# Side-chain replacements in a minibinder against LppJ

The binder covers a patch of the mycobacterial lipoprotein LppJ made of several strands and their neighboring loops, where aromatic side chains lie among charged and polar ones. It is a helical protein of 75 residues that meets this surface with its second and third helices.

Target sequence: MFPHRHDSGHSANPLSDEQAEAQVVDAAKQISQLVSLPDVYGGFAFQSCNDQGVPPYRGAVEMSFRLPLDDRKGYPAEVDPDAFFDQIAATMVAHGWADGPPPGLHPNGRVINSNGVMAIMSWGPSPGWSRIQLYGECRNLTDHRGDGKTSWKKITDQLHKG

Starting binder: YTREEVEAIFAEVEEAIRKYPGRLEHEFSFLRLMFDQVVEDARSGSMSEEKAKRLYDEAYVAAESILREILEANQ

All structures and binding effects here are computed, and none of the binders has been made or tested. Each trial modifies the incumbent, the best design so far, and is compared with it.

## Trial 1: H26->W + S65->R

Binder H26, in helix 2, rests against target W152 and hydrogen-bonds to it and to the backbone of T150. Binder S65, in helix 3, touches target P125. With both replaced, predicted affinity rises, and the variant becomes the incumbent.

W26 gives up the T150 bond but keeps its hold on W152 and spreads over target A45, Q47 and A60. R65 adds a hydrogen bond to the P125 backbone. The broader ring, the longer polar reach or both could account for the gain.

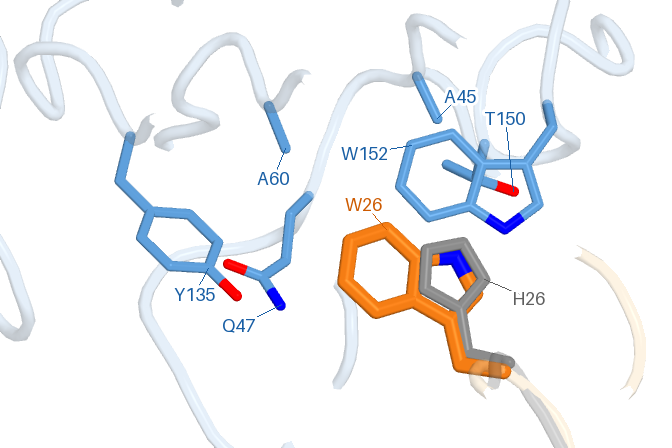
H26->W near target A45, Q47, A60 and W152, with the old side chain gray, the new one orange and target residues blue. Only one of the repeated predictions is pictured each time, with dashes for its possible hydrogen bonds; the text goes by what most predictions agree on, which may be fewer bonds.

## Trial 2: M34->F

Binder M34, in helix 2, lies against target Y41 and W129. Phenylalanine here is predicted to weaken binding sharply, and the incumbent stays.

The variant cannot be placed reliably on the target. A rigid ring may fit less readily than flexible methionine in this particular binder, but no contacts are available to confirm that.

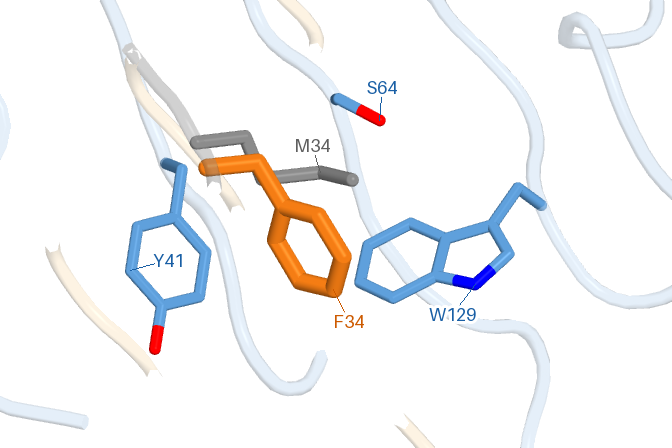
M34->F beside target Y41, S64 and W129.

## Trial 3: E58->L + A62->V

In helix 3, binder E58 forms a salt bridge with target R66 and hydrogen bonds with S126 and W129, while binder A62 touches target P125. Predicted affinity falls steeply, so neither replacement is kept.

No dependable binding arrangement emerges. Leucine cannot pair with R66, and branched valine may crowd P125, so either could be responsible.

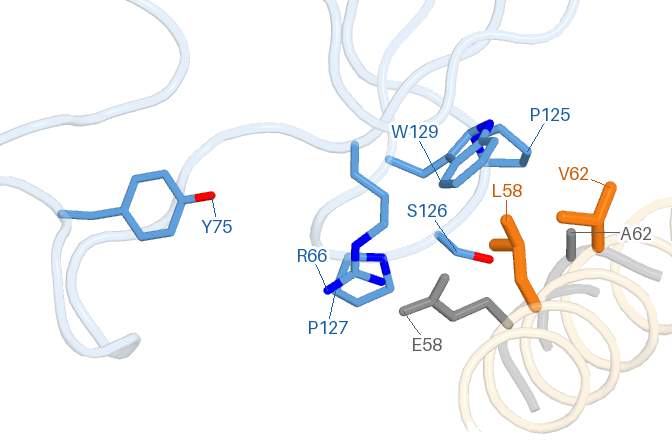
E58->L + A62->V with target R66, P125, S126 and W129.

## Trial 4: Q37->E

Binder Q37, in helix 2, contacts target Y41 and K154 and hydrogen-bonds to the lysine. Predicted affinity is higher with glutamate, which is carried forward.

E37 retains both neighbors and now hydrogen-bonds to target T156. It has nearly the shape of glutamine, and its negative charge probably suits the nearby lysine, although no salt bridge is modelled.

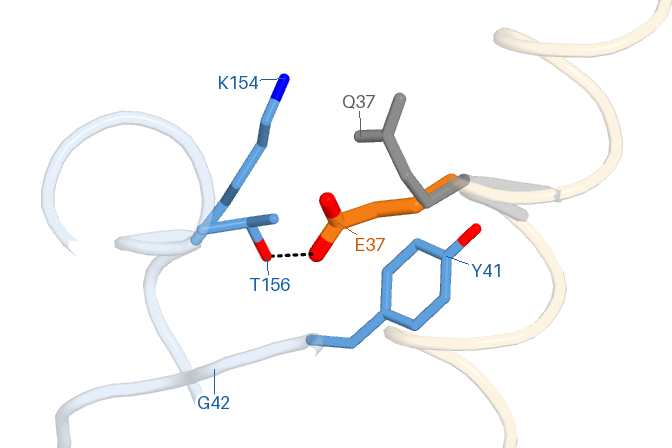
Q37->E among target Y41, K154 and T156.

## Trial 5: E37->R

Binder E37 sits against target Y41 and K154 and bonds to T156. With arginine, predicted affinity is far lower, and glutamate remains.

The modelled placement becomes uncertain. A longer, positive side chain next to K154 plausibly brings both repulsion and crowding.

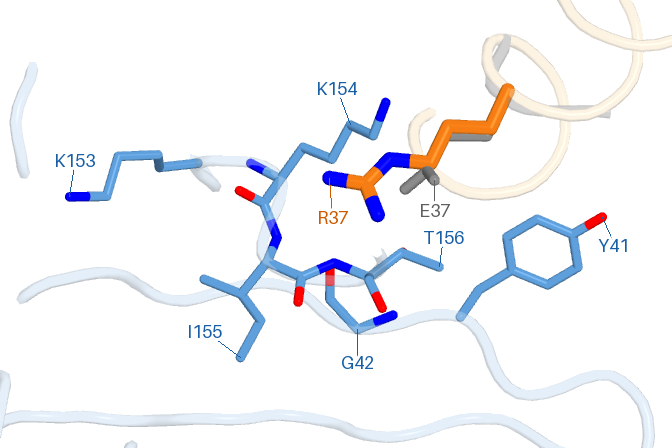
E37->R, with the variant laid onto the earlier design's pose, near target Y41, K154 and T156.

## Trial 6: W26->R

Binder W26 covers target A45, Q47 and W152. Arginine leaves predicted affinity essentially unchanged, and the incumbent keeps its tryptophan.

R26 contacts Q47 and W152 and restores the hydrogen bond to the T150 backbone. The A45 contact disappears, as does that between binder L33 and target K154. Polar bonding appears to offset the lost packing, so the position need not be aromatic.

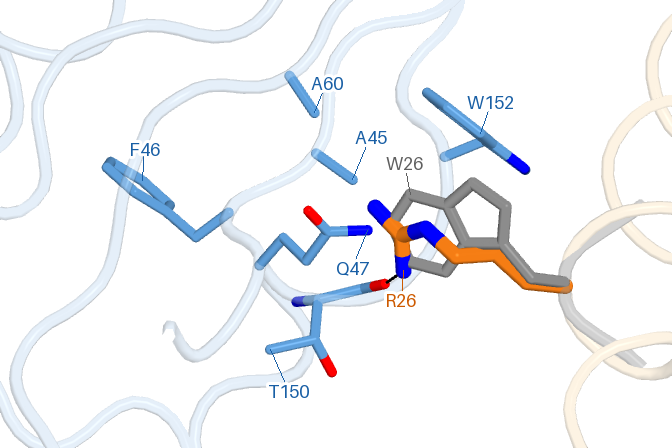
W26->R beside target A45, Q47, T150 and W152.

## Trial 7: E27->M + M47->F

Binder E27, in helix 2, forms a salt bridge with target R131, and the binder's loop residue M47 only grazes target Y41. Together the replacements are predicted to weaken binding greatly, and both are dropped.

The complex has no trustworthy geometry. Removing the charge opposite R131 is one possible cause, and a bulky ring in the loop is another.

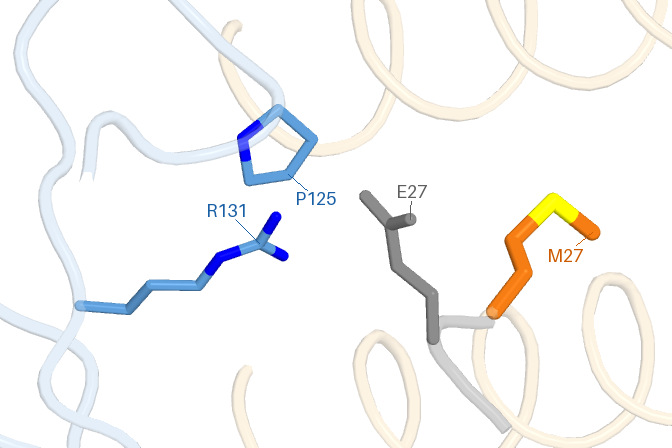
E27->M, with the variant laid onto the earlier design's pose, near target P125 and R131.

## Trial 8: L33->K

Binder L33, in helix 2, nestles against target W152 and K154. Lysine brings a large fall in predicted affinity and is not retained.

Where this variant would sit is unclear. Leucine suits the tryptophan ring and the hydrocarbon stem of K154, whereas lysine probably forces two positive charges together.

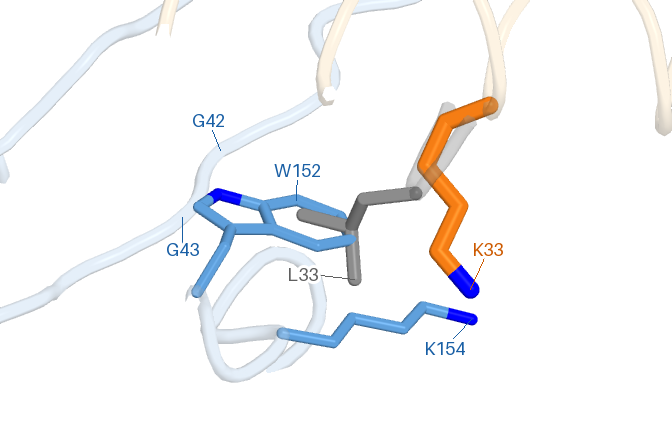
L33->K next to target W152 and K154.

## Trial 9: S29->G + M34->F

In helix 2, binder S29 hydrogen-bonds to target W152, and binder M34 contacts target Y41 and W129. The pair is predicted to strengthen binding and enters the incumbent.

G29 only brushes W152, while F34 reaches target R66 as well as Y41 and W129. Binder F30 and L31 gain contact with W129, and L33 with target K153. In helix 3, binder L55 leaves W129, E58 loses its bond to target S126, and R54 is no longer close to the like charge of R66.

The same phenylalanine fared badly in trial 2. Removing the serine side chain may let helix 2 settle so that the ring fits, although E37 has also arrived since then.

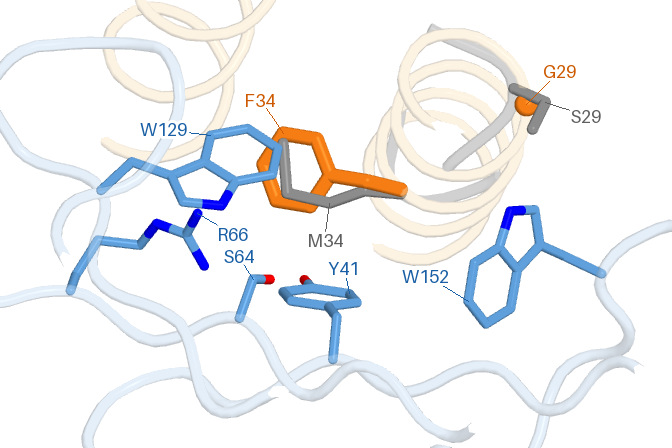
S29->G + M34->F with target Y41, R66, W129 and W152.

## Trial 10: F30->I + E58->Q

Binder F30, in helix 2, lies across target G42, G43, E62, S64, W129 and W152, and binder E58 pairs with target R66. Predicted affinity is much lower for this variant, which is set aside.

The binder adopts a different orientation, with I30 against target Y41 and W129 and Q58 against P127. Losing both a flat ring and a salt bridge probably unseats it, but their shares cannot be separated.

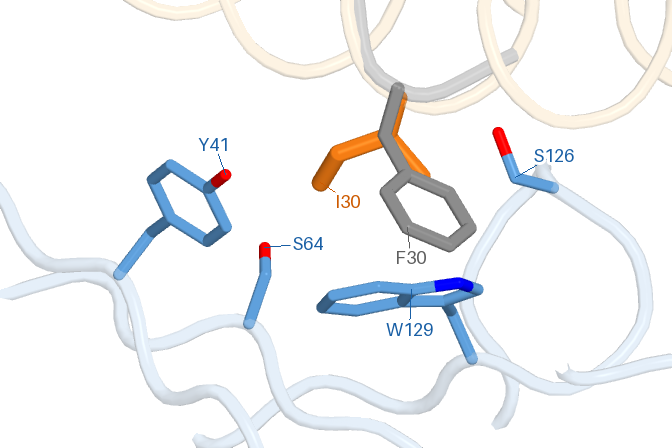
F30->I, with the old binder laid onto the new pose, near target Y41, S64 and W129.

## Trial 11: F34->M + E58->K

Binder F34 contacts target Y41, R66 and W129, and binder E58 makes its salt bridge to R66. Predicted affinity falls, leaving the incumbent in place.

M34 holds only Y41, and binder F30 and L31 lose W129. K58 touches W129 and makes a backbone hydrogen bond to target S126, but no longer engages R66. Thinner packing and the reversed charge may both contribute.

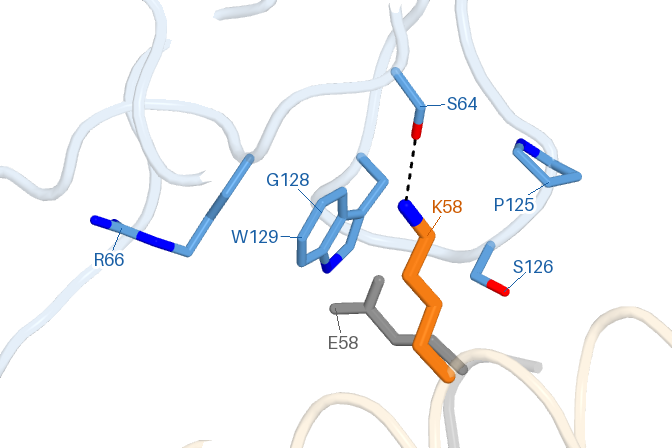
E58->K among target R66, S126 and W129.

## Trial 12: F30->D

Binder F30 spans the target from G42 and G43 to W129 and W152. Aspartate is predicted to weaken binding severely, so phenylalanine stays.

The binder shifts to another position, where D30 forms a salt bridge with target R66 and a hydrogen bond with W129. These apparently cannot make up for a ring lying over the strand surface that the glycines leave open.

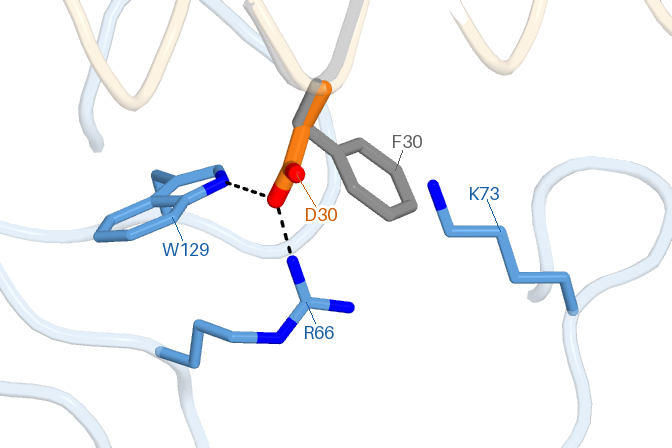
F30->D, with the old binder laid onto the new pose, near target R66, K73 and W129.

## Trial 13: E27->Y + A62->L + R65->K

Binder E27 now makes only slight contact with target R131. Binder A62 and R65 both touch target P125, and R65 also bonds to its backbone. Predicted affinity drops far below the incumbent's, and none of these replacements survives.

The binder's location is poorly defined. As in trial 3, a larger residue at 62 might crowd P125, but neither trial isolates that effect.

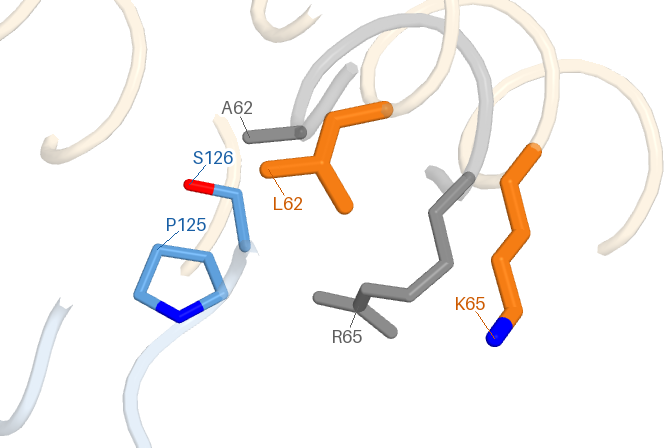
A62->L + R65->K beside target P125 and S126.

## Trial 14: E37->D

Binder E37 contacts target Y41, K154 and T156, with a hydrogen bond to the threonine. Shortening it to aspartate makes predicted affinity fall sharply, and E37 is retained.

D37 forms a salt bridge with K154 but loses T156. Binder F30 and L31 part from target W129, and F34 from R66, while binder L55 and E58 regain W129. The shorter side chain seems to shift helix 2, suggesting that reach matters here as well as charge.

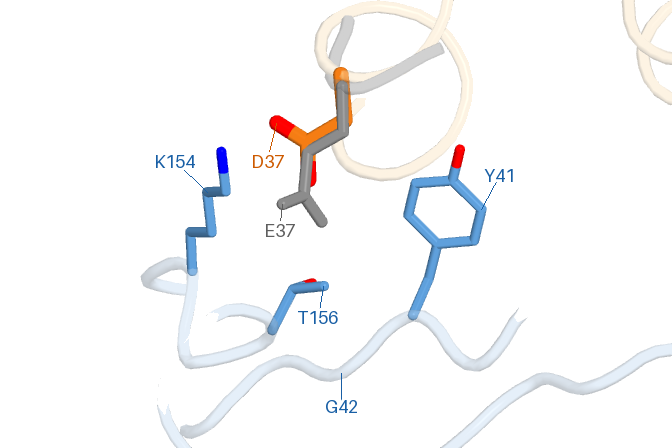
E37->D near target Y41, K154 and T156.

## Trial 15: I17->Q + M47->I + V61->I

Binder I17, in helix 1, has no persistent target contact. Binder M47 skims target Y41, and binder V61, in helix 3, touches target S126. Predicted affinity rises, and all three replacements are carried forward.

I61 extends to target P127, and binder K51 gains packing against target D39. Q17 stays off the interface, and I47 remains marginal. Fuller coverage of the target's proline-containing loop is a plausible explanation, though the gain cannot be assigned to one replacement.

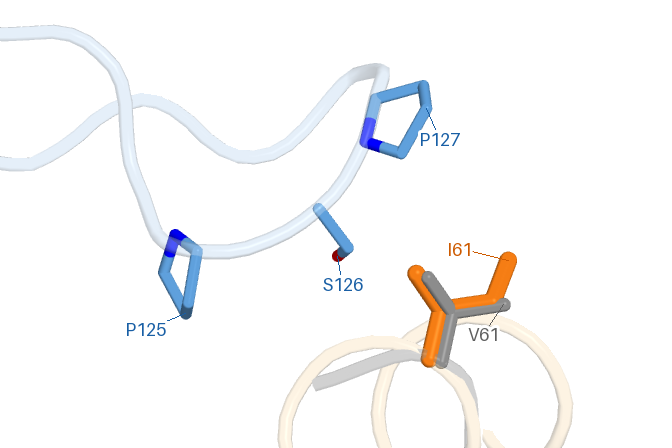
V61->I against target P125, S126 and P127.

## Trial 16: L33->Y + E58->G + R65->P

Binder L33 contacts target W152, K153 and K154. Binder E58 engages target R66 and S126, and binder R65 rests on target P125. The combination is predicted to weaken binding greatly and is discarded.

Y33 reaches target G42 and G43, bonding to the G42 backbone, while binder F30 loses G42 and W129 and binder W26 loses its backbone bond to W152. G58 gives up the salt bridge, and P65 has no lasting contact. Tyrosine may displace its neighbors, and glycine and proline both tend to destabilize helices.

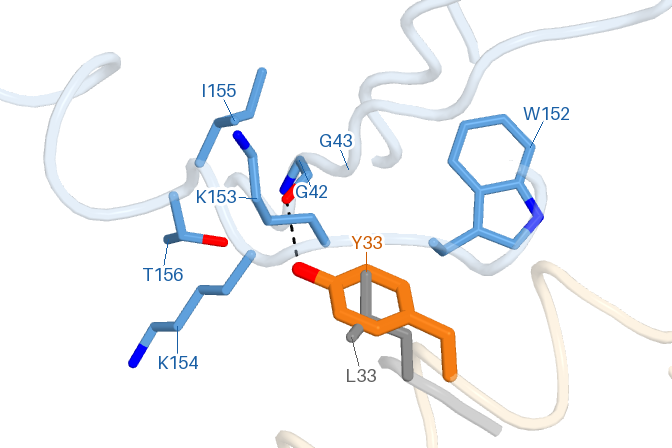
L33->Y among target G42, G43, W152 and K154.

## What the LppJ surface favors

The best design comes from trial 15, and its predicted affinity is far higher than that of the starting binder. It carries I17->Q + H26->W + S29->G + M34->F + Q37->E + M47->I + V61->I + S65->R, and its interface is modelled with confidence.

Final binder: YTREEVEAIFAEVEEAQRKYPGRLEWEFGFLRLFFDEVVEDARSGSISEEKAKRLYDEAYIAAERILREILEANQ

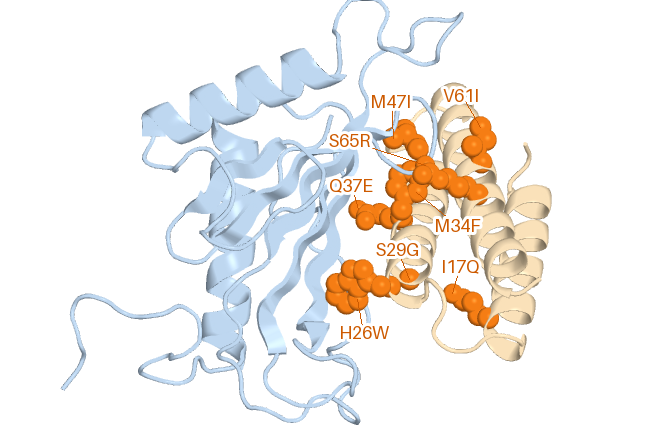
The final complex, with the target pale blue, the binder pale orange and side chains that differ from the start as orange spheres.

The predictions favor a largely hydrophobic face on binder helix 2. F30 covers the strands between target W129 and W152, L31 touches W129, and L33 lies against W152 and K154. F34 meets target Y41, R66 and W129, but is favored only in designs that also carry G29 and E37. Binder position 26 accepts either tryptophan or arginine beside target Q47 and W152. Position 37 favors glutamate, which has a negative charge near target K154 and the length to reach T156.

On helix 3, the favored design pairs binder E58 with target R66 and binder K51 with target D39, while I61, a small A62 and R65 cover the target loop from P125 to P127. Support for positions 58, 61, 62 and 65 is less direct, since they change only in combinations, and K51 is never varied.

The predictions argue against positive charge at binder positions 33 and 37, aspartate at 30 or 37 and, more tentatively, loss of the acid at 58 or added bulk at 62. On this surface, a new salt bridge does not appear to repay the disruption of packing around target W129.